# Fitting a nanobody to an archaeal H protein

A site built from helices, a strand and flexible loops poses a mixed chemical problem: a binder has to cover nonpolar side chains while leaving nearby charges and backbone groups with partners or access to water. Here that site belonged to a probable glycine cleavage system H protein from unclassified Theionarchaea.

Target sequence: MKISDFEMPEGLYYSESYAWVKREGDLVRIGVIDFAVKLAGKIEYVDLPLYGEHFEKDEIFGTVESGKWVGEMIMPVSGEIADTNTPLLKNPSLVYDDPYGEGWLIVVNPDNMDDVSLLMSNPEEIKAWLKKEIKAAEKVKK

Starting nanobody: QVQLVESGGGLVQAGGSLRLSCAASGSILSKNNVGWYRQAPGKQRELVAAIILRIFTGYADSVKGRFTLSRDNAKNTVYLQMNSLKPEDTAVYYCNVQATRDYWGQGTQVTVSS

All structures and binding effects described here were computed, and none was measured. Numbering runs sequentially along each chain and follows no antibody scheme.

In the starting model, CDR2 made most of the contacts through binder residues I52 to T57, while binder N33, Q98 and A99 hydrogen-bonded near the target's C terminus. Each step applied mutations to the working design, meaning the best design up to that point.

## CDR2 and the helical face

The first step, L53F+R54I, came out far behind the start in the prediction. Binder L53 had rested against target Y18, F35, L39, A136 and A137. Binder R54 had formed a salt bridge with target E133 and hydrogen bonds to target Y18 and the E16 backbone. The mutant could not be placed reliably on the target. Isoleucine cannot supply arginine's polar bonds, and phenylalanine may have fitted poorly, but their effects were not separated.

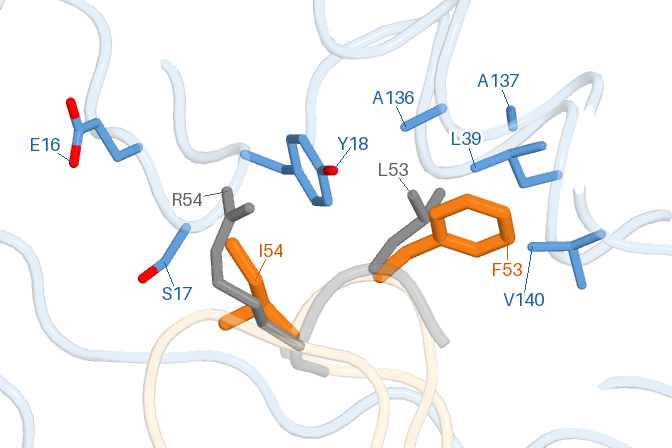
L53F+R54I near target E16, Y18, L39 and A137, with old side chains in gray, new ones in orange and target residues in blue. In every panel, a dashed line is a polar contact in that particular model; a bond that most other predictions lack is treated as absent in the text.

With F56T, predicted affinity decreased sharply, and the start remained the working design. The binder's phenylalanine had covered target A36, L39, A40, W69 and G71, whereas the threonine variant had no dependable binding geometry. A small, partly polar side chain probably could not fill this broad nonpolar patch.

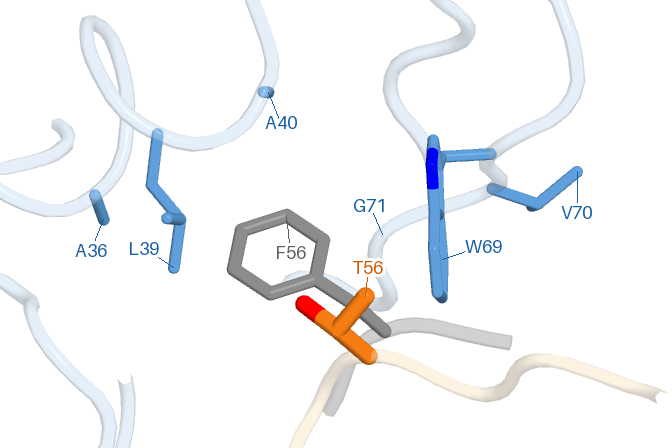
F56T beside target A36, L39, A40, W69 and G71.

I52V+L53M came out ahead in the prediction and became the working design. Binder V52 kept isoleucine's contacts with target W69 and V140. Binder M53 retained leucine's partners and also reached target E133 and V140. The longer, unbranched methionine may have followed the helical surface more closely, although the smaller valine could also have contributed.

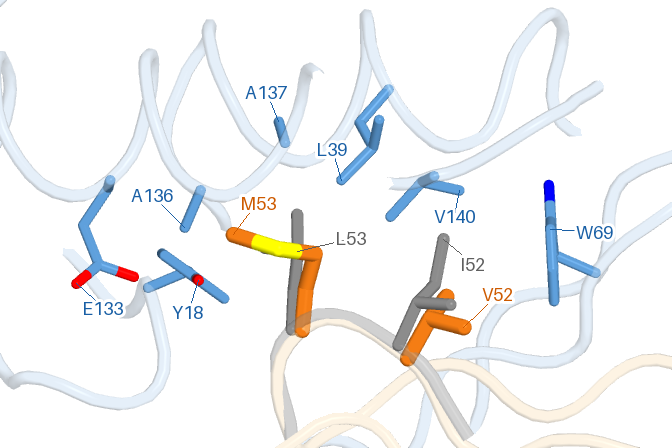
I52V+L53M among target Y18, L39, W69, E133 and V140.

## Around target W69 and the C-terminal segment

A50Q increased predicted affinity and was carried forward. Alanine had only grazed target W69, whereas glutamine lay against it and hydrogen-bonded to the backbone of target K141. Glutamine's length and terminal amide plausibly suited a spot with both an aromatic ring and an available backbone group. This apparently outweighed the loss of the hydrogen bond between binder A99 and target K139.

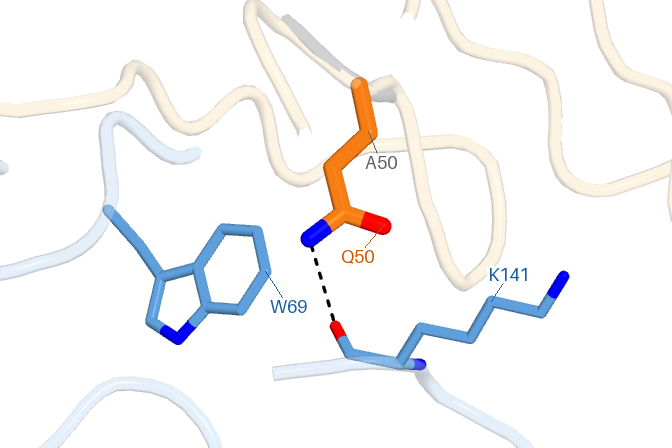
A50Q with target W69 and K141.

Predicted affinity decreased with N33Y+R54K, which was dropped. Binder N33 by then only brushed target V140, while the tyrosine contacted target K139 and V140 and bonded to the A136 backbone. Binder K54 kept the links to target E16 and E133 but touched target Y18 without a hydrogen bond. Elsewhere, binder Q50 lost its hold on target W69 and K141, and binder M53 lost target Y18. The new contacts seem to have cost more valuable existing ones.

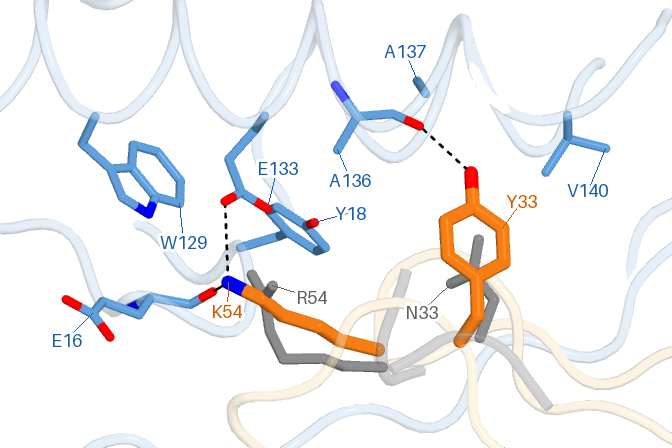
N33Y+R54K near target E16, Y18, E133, A136 and V140.

V52L+Q98A came out far behind in the prediction and was discarded. Binder L52 still met target W69 and V140, but neighbouring M53 no longer reached that valine. Binder Q98 had made only glancing contact with target K139 and K141, and alanine made none consistently. Leucine may have crowded the methionine, though a cost from Q98A could not be excluded.

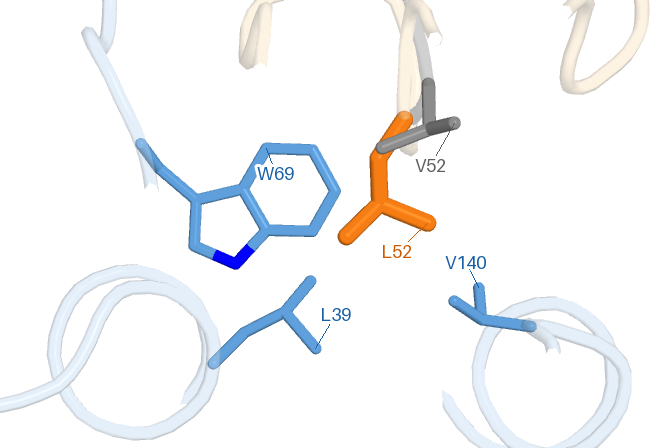
V52L beside target L39, W69 and V140.

M53V+G58W brought a large decrease in predicted affinity and was also dropped. Binder M53 had spanned the patch from target Y18 to V140, and binder G58 had just skimmed target K68 and W69. No credible complex emerged for the mutant. Valine may have been too short, tryptophan too bulky, or both.

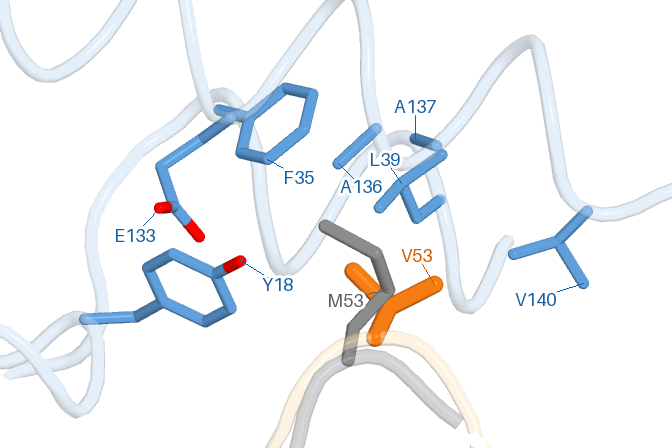
M53V among target Y18, F35, L39, E133 and V140.

## The strand pairing and its surroundings

T57F+Y59V came out ahead in the prediction, and both mutations joined the working design. Binder F57 preserved the backbone hydrogen bond with target V70 and added contact with target E72, which also gained a salt bridge to binder framework residue R71. Binder position 59 stayed at the margin of target K68. The ring may have settled along the nonpolar stem of the glutamate, but neither mutation was tested alone.

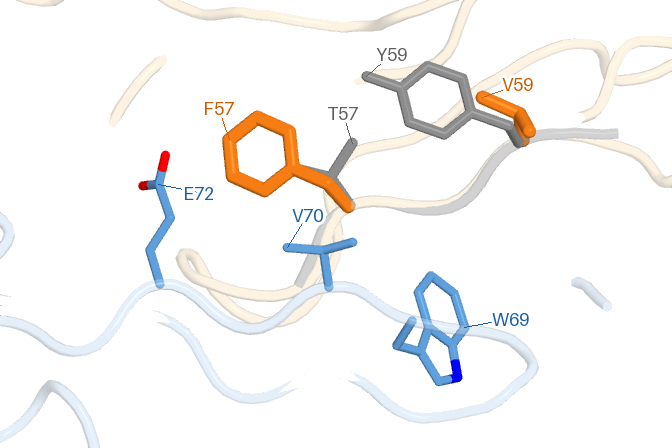
T57F+Y59V near target W69, V70 and E72.

After N33L+V59L, predicted affinity decreased steeply, so neither mutation was kept. The original binder residues had made only light contact, N33 with target V140 and V59 with target K68, yet the mutant had no reliable placement. Those contacts did not explain so large an effect.

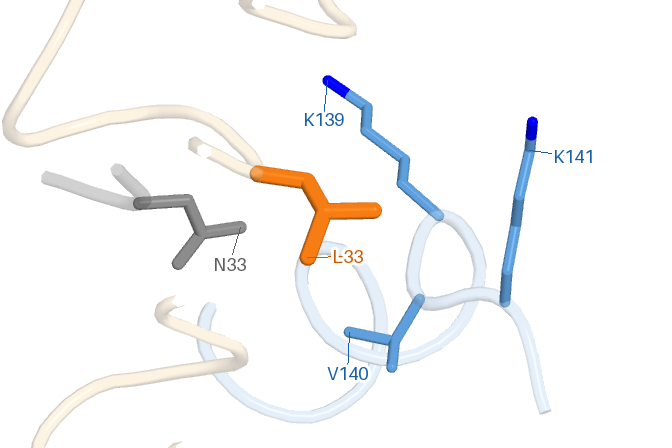
N33L near target K139, V140 and K141.

M53Y+F57I fell far behind in the prediction and was set aside. Binder Y53 picked up target W69 but lost target Y18, F35, E133 and A136, while binder I57 kept phenylalanine's partners. Binder R54 lost its hydrogen bonds to target E16 and Y18, merely resting against the latter, and binder F56 lost target L39. Binder I55 gained a contact with target S17. The pattern suggested that the rigid tyrosine displaced the loop, although F57I may have shared the cost.

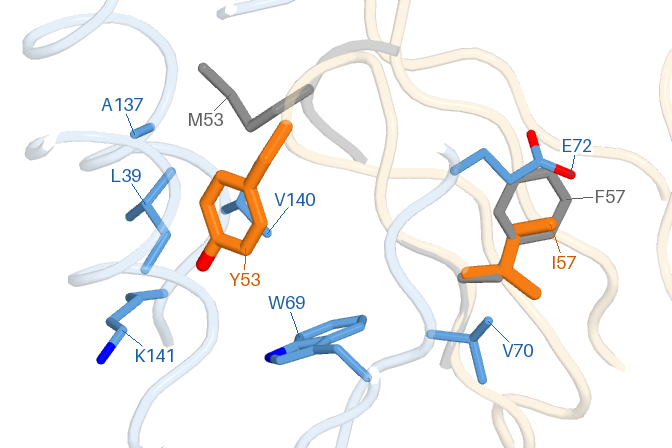
M53Y+F57I with target L39, W69, V70, E72 and V140.

## The outer loops and the flanks of CDR2

L29F+A99L left predicted affinity about the same and was not adopted. Neither binder position had a persistent target contact before or after, so the larger nonpolar side chains presumably found nothing on the target to cover.

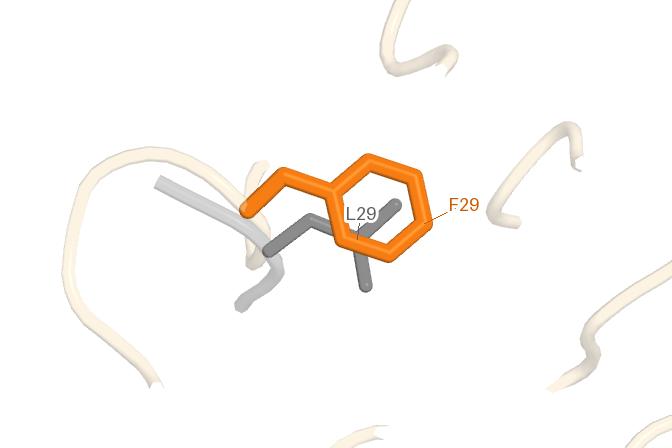
L29F, with no target residue close enough to be drawn.

G58V came out far behind in the prediction, and glycine stayed. Valine pressed against target W69, which glycine had hardly met, but binder Q50 lost its own contact with that ring. A side chain here may have competed for space or restricted a backbone shape that glycine allowed.

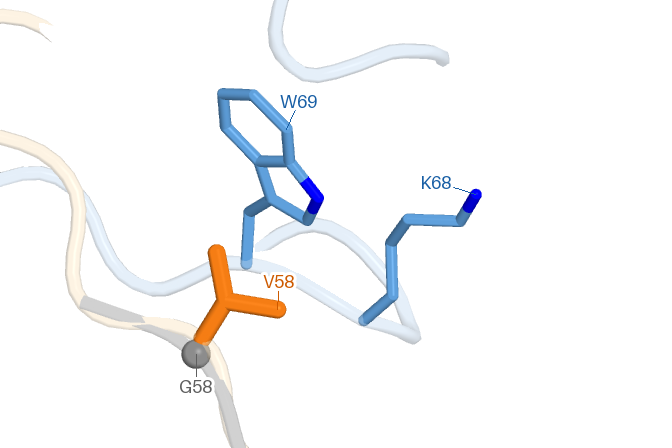
G58V beside target K68 and W69.

Predicted affinity decreased greatly with F56T+G58Q, which was rejected. The pair removed the binder ring covering target A36, L39 and A40 and added a side chain beside target K68 and W69. The mutant's position on the target was uncertain. The outcome agreed with the earlier losses from F56T alone and from replacing binder G58.

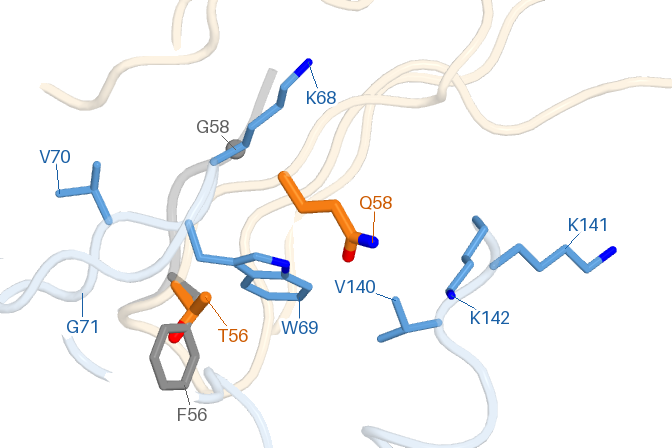
F56T+G58Q near target K68, W69, G71 and V140.

I55P+F57Y came out far behind in the prediction and was not retained. Binder I55 had leaned on target Y18 and paired its backbone with target E72, next to the bond between binder F57 and target V70. No trustworthy bound arrangement was found. Proline lacks a backbone NH and constrains the chain, so it probably disrupted this pairing, while the effect of tyrosine remained unknown.

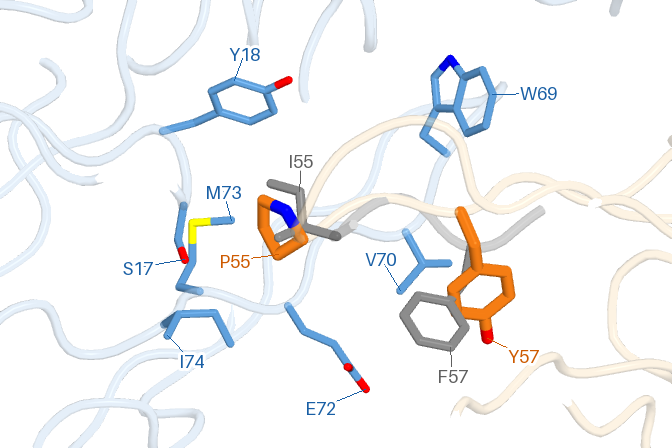
I55P+F57Y near target Y18, V70, E72 and M73.

T100D came out roughly level in the prediction, leaving the working design unchanged. Neither threonine nor aspartate at this CDR3 position engaged the target steadily, and the added charge probably faced solvent.

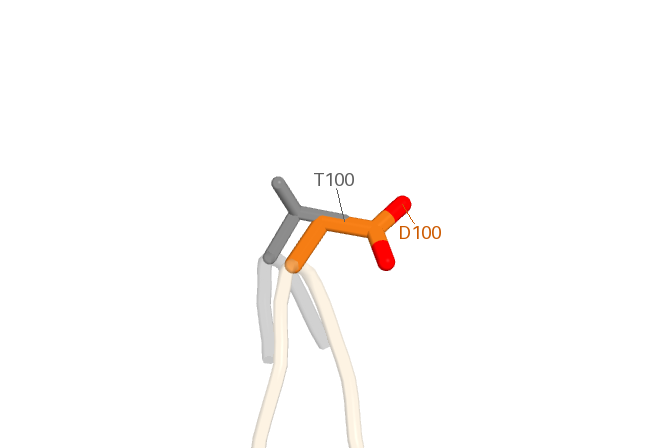
T100D, with no target residue within drawing range.

## The whole interface

The best design combined A50Q+I52V+L53M+T57F+Y59V and came out far ahead of the start in the prediction. Its interface was modelled with confidence and also included a hydrogen bond from binder framework residue K64 to the backbone of target G67.

Final nanobody: QVQLVESGGGLVQAGGSLRLSCAASGSILSKNNVGWYRQAPGKQRELVAQIVMRIFFGVADSVKGRFTLSRDNAKNTVYLQMNSLKPEDTAVYYCNVQATRDYWGQGTQVTVSS

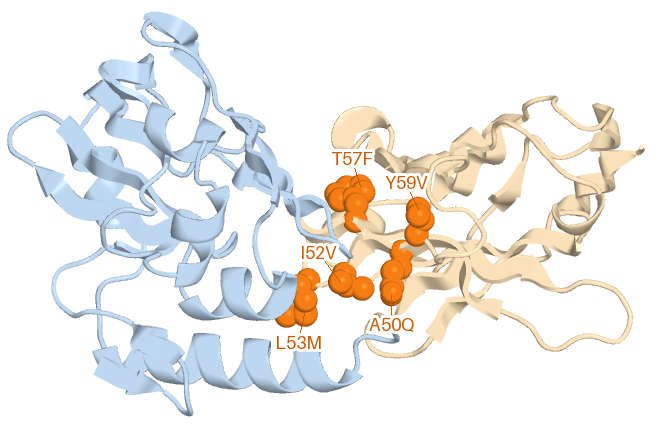
The final complex, with the target in pale blue, the binder in pale orange and side chains that differ from the start as orange spheres.

The predictions favored an interface carried by CDR2. On the helical face, that meant a large nonpolar ring at binder position 56, a flexible hydrophobic chain such as methionine at 53, and arginine at 54 to link target E16, Y18 and E133. Around target W69, they favored glutamine at binder position 50, a compact valine at 52 and glycine at 58. Along the strand, the preferred design paired the backbones of binder I55 and F57 with target E72 and V70, supported by the salt bridge from binder R71.

The preferences at binder positions 50, 56 and 58 rested on single mutations, while the others were inferred from pairs. The predictions argued against a small polar residue at 56, any of the tested side chains at 58 and, less directly, aromatic or short branched residues at 53 and proline at 55. They gave no reward for new contacts that came at the expense of this CDR2 network.